Student: What stands out at this site on the target, a cupin domain-containing protein from Gammaproteobacteria?

Tutor: A loop lysine, flanked by acidic residues and approached by both CDR1 and CDR3 of our nanobody. All the structures and binding effects we discuss are computed, and none is measured.

Student: Here is the target: MPVKHIFSFDSLQNQAGQSVTAPAEVMLGGNPVTTDWPAFDSADGRVSIGIWESEEYHKIKQHPNEMEYCYILEGTVRISDKEGNSQEFSQGQAFIVQPGFDGVWESLGKVRKHYIICQCN

And the starting nanobody, numbered sequentially rather than by an antibody scheme: QVQLVESGGGLVQAGGSLRLSCGASGTDFRLLVGGWYRQASGKQRELVASIGISGHPIYADSVKGRFTISRDNAKNTVYLQMNSLKPEDTAVYYCKALIVLLGKLTIYWGQGTQVTVSS

The predicted pose of the binder on its target:
Amino acid sequence: MPVKHIFSFDSLQNQAGQSVTAPAEVMLGGNPVTTDWPAFDSADGRVSIGIWESEEYHKIKQHPNEMEYCYILEGTVRISDKEGNSQEFSQGQAFIVQPGFDGVWESLGKVRKHYIICQCN
Amino acid sequence: QVQLVESGGGLVQAGGSLRLSCGASGTDFRLLVGGWYRQASGKQRELVASIGISGHPIYADSVKGRFTISRDNAKNTVYLQMNSLKPEDTAVYYCKALIVLLGKLTIYWGQGTQVTVSS
């Protein structure tokens, strides 16, 4: 029996997920089709939580008014800013994309993550 | 302002090789991501290869093992080495670059260079 008001990510394990295609205007290379498993969306639309997966790809990543918490479940991501500074994050690592970030997301192969996206305006 | 200048296209026999170059020029800019796209007659433009800031490449499946993308950051140039060319590689090849200029990210395209592979 599920616990009232508790949602387990295990309930997502056997679902196919939703295909989401990155818009052409942000794509820089690779497969634009990603997969999303939404776990929670607040009623006011300000909070989104779930699992996301991509194949190898490069895209523009812009977060003018939102934060994103990323926990890497599988693979390696490289995040780069407009000054060319880069950091890599792999399985078991977490990072926060703060409001105002403007740069590049690189999935260096298959990547899967937990995400929390919050509007911060 | 930034200009992308492409070179290296031409006519080649099947099995041959060509090297495309895309040089970025201007003042106070940074080349973040470079890439090559191609468009065959009557078809949609498609990714051939891209290369990120740190040199990590991505290739279309149809060119893996035959094409190599690289970059020379000192020259702000992106290269595409095309080996074992096939008639189906015939297309106009376009350089695409993500460039930072005056704090703004902008995508630039080259004018295109024709590659023709004869059987």

So that is the target's Lys82. The first variant changes isoleucine 58 to asparagine in CDR2, where isoleucine rests against the target's Gly30, Glu56, Tyr57 and His58. Is it predicted to retain less affinity than the start?

Tutor: Yes, far less. It has no reliable modelled placement. A small polar amide probably cannot replace the greasy bulk spanning those residues.

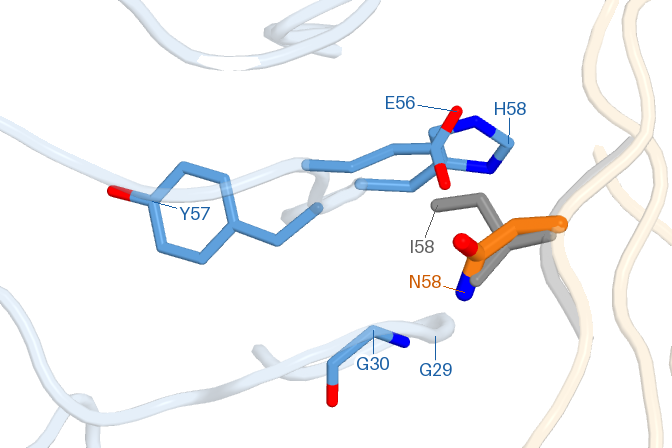
Isoleucine 58 to asparagine, overlaid on the earlier pose near the target's Gly30, Glu56, Tyr57 and His58, with the old side chain gray, the new orange and target residues blue. Dashes in these pictures mark polar contacts in a single prediction; the discussion ignores those that don't recur across predictions.

Student: In CDR3, Ile107 meets the target's Leu28 and Ile60. Does swapping isoleucine 107 to leucine enhance predicted affinity?

Tutor: No, it diminishes it. Leucine keeps Ile60 but loses Leu28, suggesting that the branch point matters for reaching both.

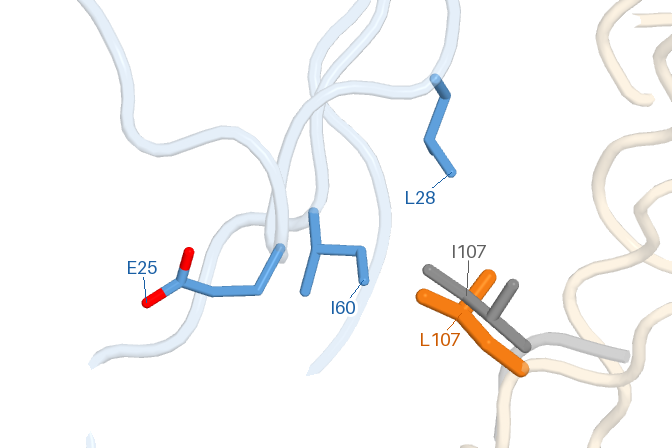
Isoleucine 107 to leucine, with the target's Glu25, Leu28 and Ile60.

Student: Arg30 in CDR1 hydrogen-bonds to the target's Lys82 backbone and lies along Glu83. Is the interaction likely to be reinforced by arginine 30 to serine?

Tutor: No, likely undermined, and the binding arrangement becomes uncertain. Serine presumably lacks the reach or positive charge to suit this acidic loop.

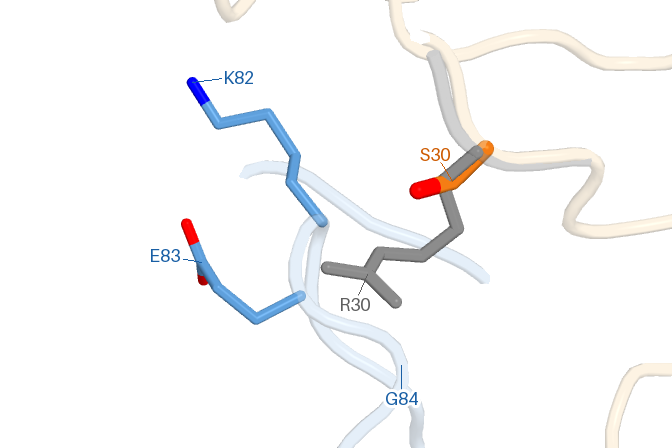
Arginine 30 to serine, with the target's Lys82, Glu83 and Gly84.

Student: Ser50 in CDR2 only grazes the target's Leu28, Gly29 and His58. With serine 50 to leucine, is less affinity expected?

Tutor: Yes, less, with no dependable pose to inspect. The gap may be too narrow for leucine.

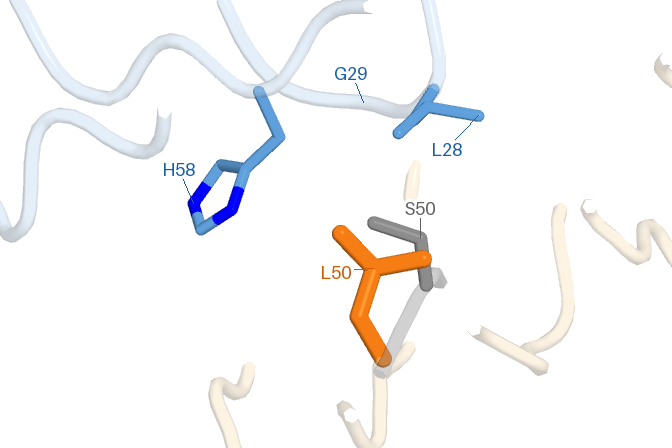
Serine 50 to leucine, with the target's Leu28, Gly29 and His58.

Student: Leu105 in CDR3 leans on the target's Lys82 and Asp102. Does leucine 105 to isoleucine show enhanced affinity in the predictions?

Tutor: No, greatly diminished, and its position on the target is unresolved. Both side chains are equally large and hydrophobic, so I suspect branching next to the backbone fits poorly here.

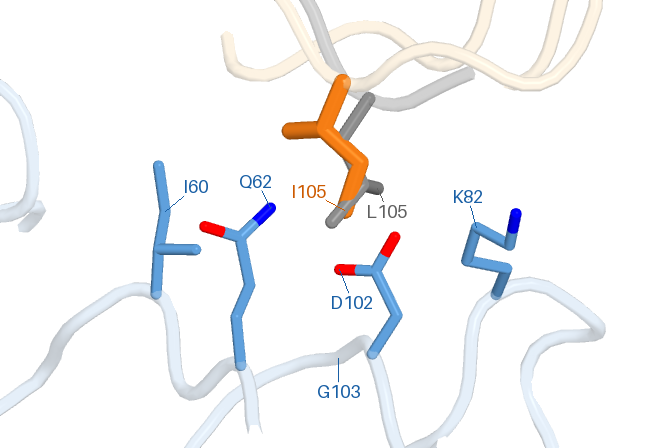
Leucine 105 to isoleucine, with the target's Ile60, Lys82, Asp102 and Gly103.

Student: His56 in CDR2 hydrogen-bonds to the target's Glu56 and touches its Leu108. Is histidine 56 to glutamate likely to reinforce the interaction?

Tutor: No, it likely undermines it severely. No trustworthy complex emerges, but a negative charge facing the target's Glu56 would plausibly replace a hydrogen bond with repulsion.

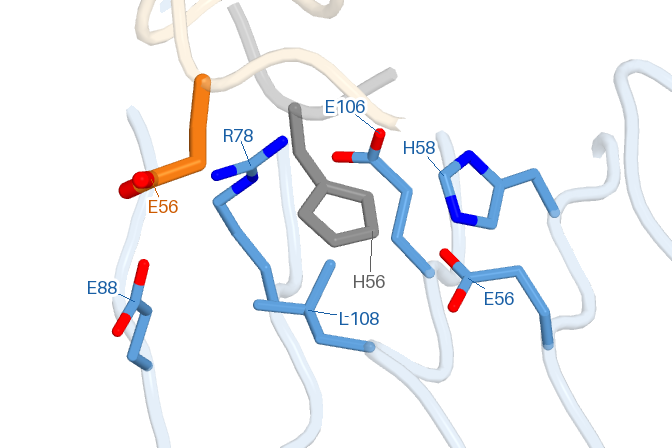
Histidine 56 to glutamate, with the target's Glu56, His58, Glu106 and Leu108.

Student: Leu98 in CDR3 sits against the target's Leu28 and Ile60. Does the leucine 98 to tryptophan variant retain less predicted affinity?

Tutor: Yes, much less, and it cannot be placed with confidence. The double ring is probably too bulky for this hydrophobic patch.

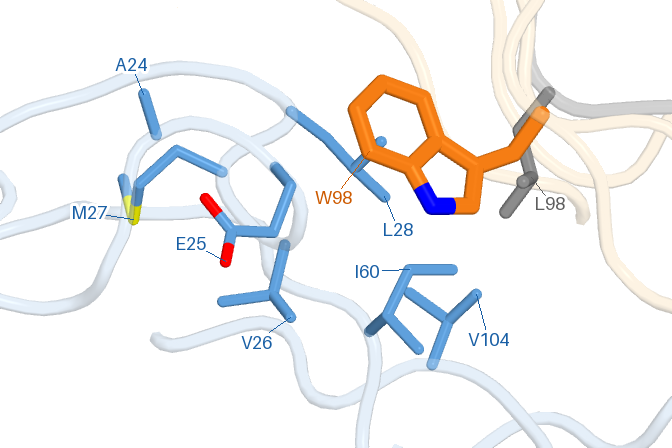
Leucine 98 to tryptophan, with the target's Met27, Leu28, Ile60 and Val104.

Student: Back to the binder's Arg30, which contacts the target's Lys82 backbone and Glu83. Does arginine 30 to lysine enhance modelled affinity?

Tutor: No, it is comparable, so the starting design remains the current lead. Lysine hydrogen-bonds to the Glu83 backbone instead. Unlike serine, it preserves length and charge, which may be enough.

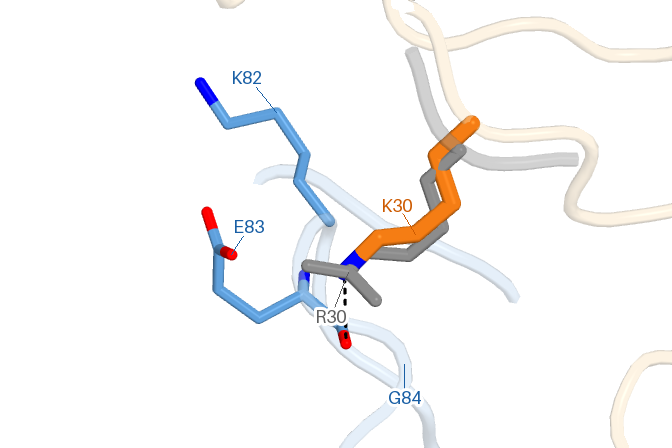
Arginine 30 to lysine, with the target's Lys82, Glu83 and Gly84.

Student: Ile53 in CDR2 touches the target's Gly84. Is the interaction likely to be reinforced by isoleucine 53 to proline?

Tutor: Yes, likely reinforced, and this variant becomes the current lead. Proline nestles against Ser80 and Val104 on the target's strands. Its compact ring may fit them better while steadying CDR2. Nearby contacts shift too: the binder's Leu32 now meets Val104, and its Ser54 hydrogen-bonds to Glu106.

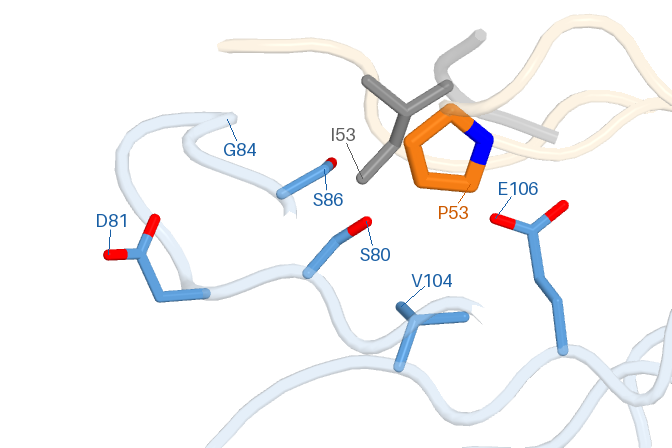
Isoleucine 53 to proline, with the target's Ser80, Gly84, Val104 and Glu106.

Student: With Pro53 in place, the binder's Arg30 lies against the target's Glu83 and hydrogen-bonds to its backbone. Is arginine 30 to lysine now predicted to retain less affinity than the current lead?

Tutor: No, about the same, and arginine stays. Lysine touches Glu83 without the hydrogen bond, so that particular bond seems dispensable when a long, positive side chain remains.

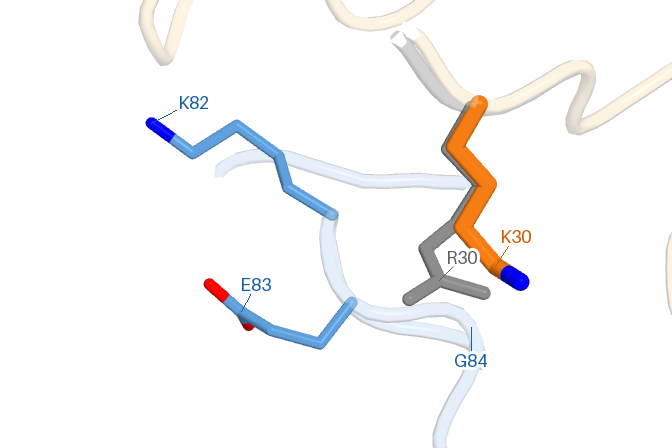
Arginine 30 to lysine in the Pro53 design, with the target's Lys82, Glu83 and Gly84.

Student: The binder's Ser50 still just brushes the target's Leu28, Gly29 and His58. Does serine 50 to histidine show enhanced predicted affinity?

Tutor: No, sharply diminished. Histidine presses against the target's Leu28 and His58, hydrogen-bonding to the backbone of the first and also to the second. But the binder's Val33 loses Val104, and its Ile58 loses Gly30 and Tyr57. As with leucine, extra bulk here probably wedges the surfaces apart.

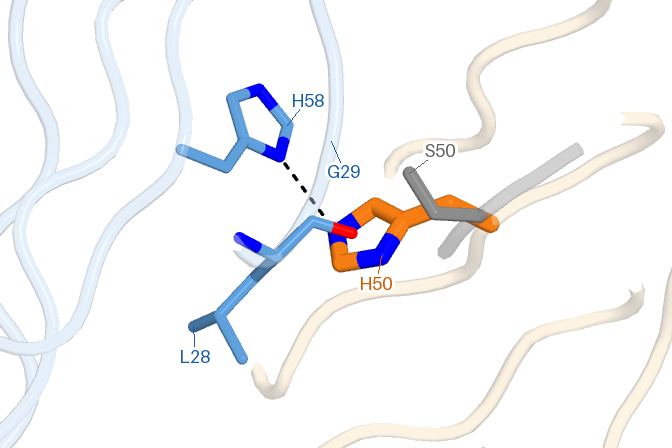
Serine 50 to histidine, with the target's Leu28, Gly29 and His58.

Student: Leu32 in CDR1 rests on the target's Val104. Would leucine 32 to asparagine be expected to reinforce the interaction?

Tutor: No, to undermine it heavily. Asparagine only skims the target's Asp81 and Val104, and the binder's Arg30 loses its hydrogen bond to Glu83. Since lysine does without that bond, the lost hydrophobic contact is the likelier cause.

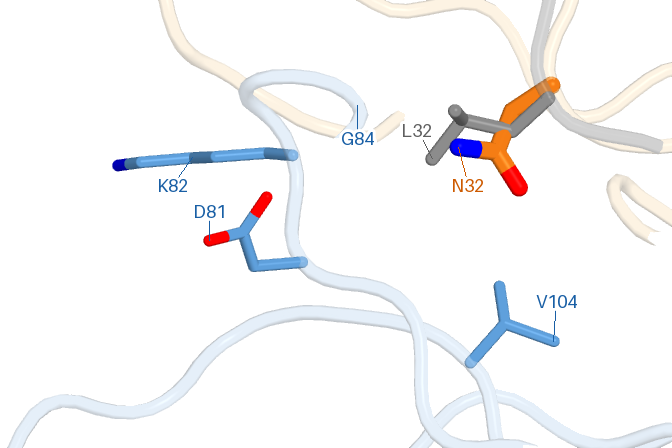
Leucine 32 to asparagine, with the target's Asp81, Lys82 and Val104.

Student: Consider leucine 98 to phenylalanine, where the binder's leucine meets the target's Leu28 and Ile60. Does it retain less computed affinity?

Tutor: Yes, far less, and its pose is too uncertain to read. Together with tryptophan, this suggests the patch accommodates a flexible aliphatic chain better than a broad, rigid ring.

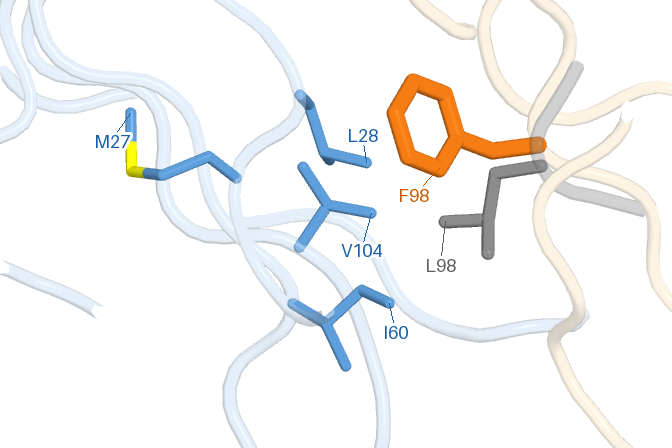
Leucine 98 to phenylalanine, with the target's Met27, Leu28, Ile60 and Val104.

Student: Ser54 in CDR2 touches the target's Arg78 and hydrogen-bonds to Glu106. Is affinity predicted to be enhanced by serine 54 to alanine?

Tutor: No, it drops steeply. Alanine keeps the Arg78 contact but cannot make the hydrogen bond, and the binder's Ile58 slips off the target's Tyr57. The hydroxyl may help anchor CDR2 among these charged residues.

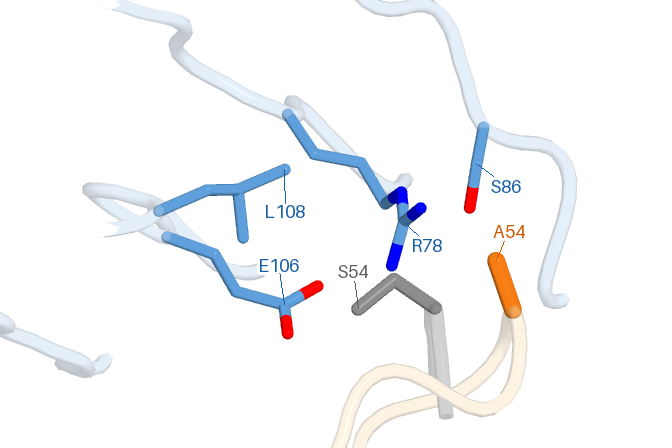
Serine 54 to alanine, with the target's Arg78, Ser86, Glu106 and Leu108.

Student: The binder's Leu105 now contacts the target's Lys82, Asp102 and Gly103. Is leucine 105 to histidine likely to reinforce the interaction?

Tutor: No, it likely weakens it. Histidine keeps Lys82, hydrogen-bonds to Asp102 and reaches Ile60, but it leaves Gly103, and the binder's Ile107 loses Ile60. The ring may displace that neighbor. Given the isoleucine result, leucine's particular shape seems to matter.

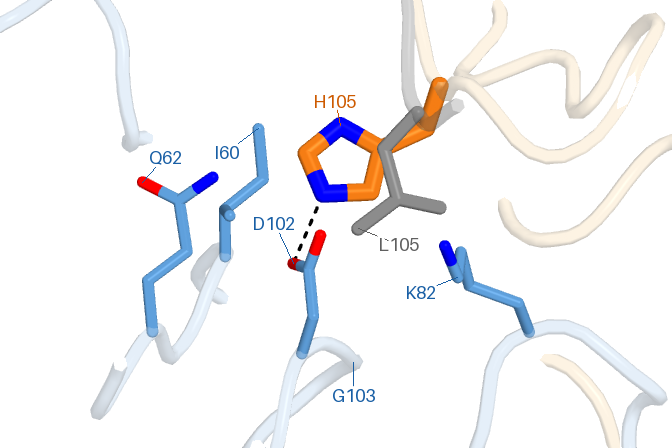
Leucine 105 to histidine, with the target's Ile60, Lys82, Asp102 and Gly103.

Student: Ile51 in CDR2 makes only glancing contact with the target's His58. Is isoleucine 51 to serine expected to retain less affinity?

Tutor: No, roughly the same, and the current lead is unchanged. Serine is similarly peripheral, which may explain the tolerance. The binder's Ile107 does lose the target's Leu28 with no evident cost, so that lost contact may not fully explain the earlier leucine result at 107.

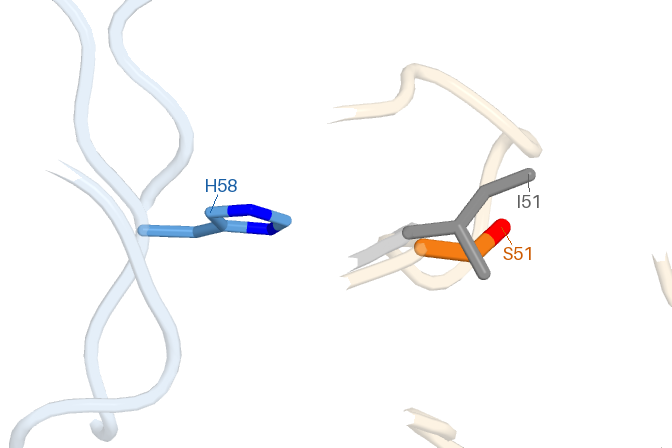
Isoleucine 51 to serine, with the target's His58.

Student: Val100 in CDR3 lies against the target's Lys82. Does valine 100 to serine show enhanced predicted affinity over the current lead?

Tutor: Yes, enhanced, and the swap is kept. Serine preserves the contact and adds a hydrogen bond to the Lys82 backbone. A small hydroxyl side chain probably suits this polar loop better than valine's methyl groups.

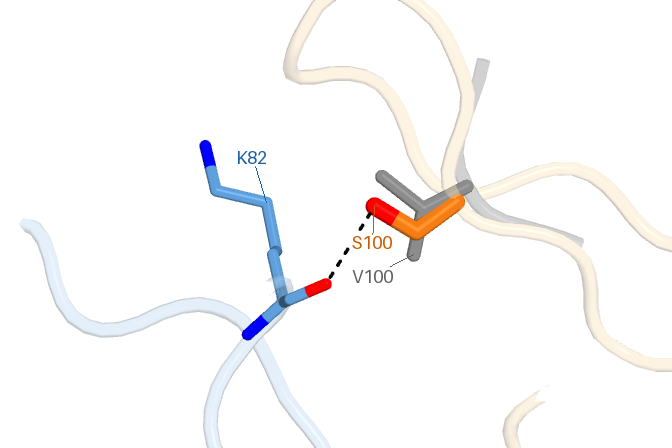
Valine 100 to serine, with the target's Lys82.

Student: Which design comes out best overall?

Tutor: The one combining isoleucine 53 to proline with valine 100 to serine. It is predicted to bind far better than the start, with a confidently modelled interface.

Its sequence is: QVQLVESGGGLVQAGGSLRLSCGASGTDFRLLVGGWYRQASGKQRELVASIGPSGHPIYADSVKGRFTISRDNAKNTVYLQMNSLKPEDTAVYYCKALISLLGKLTIYWGQGTQVTVSS

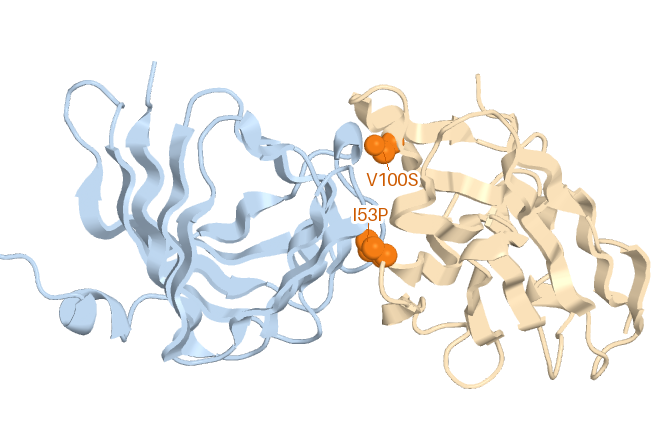
The whole final complex, with the target pale blue, the binder pale orange and the side chains that differ from the start as orange spheres.

Student: So what does this target want from a binder?

Tutor: The predictions favor closely fitted aliphatic side chains: the binder's Leu98 and Ile107 on the target's Leu28 and Ile60, Leu32 on Val104, Leu105 beside Lys82 and Asp102, and Ile58 across Gly30, Glu56, Tyr57 and His58. Compact Pro53 suits the strands, finishing against the target's Ser80 and Glu106.

Around these, they favor well-placed polar groups. The binder's Ser100 bonds to the target's Lys82 backbone, and arginine or lysine at 30 faces Glu83. In the final model, the binder's Ser54 bonds to Arg78, its His56 to Glu56 and His58, and its Ser50 to His58 and the Leu28 backbone. The binder's Lys96 and Gly103 also hydrogen-bond to the target, though no swap tests them.

On the binder, the predictions argue against bulk at 50, aromatic rings at 98, asparagine at 32 or 58, a negative charge at 56, a short neutral residue at 30 and removing the hydroxyl at 54. Even exchanging leucine and isoleucine at 105 or 107 is disfavored, and a new hydrogen bond is not expected to pay off when it costs the neighbors their fit.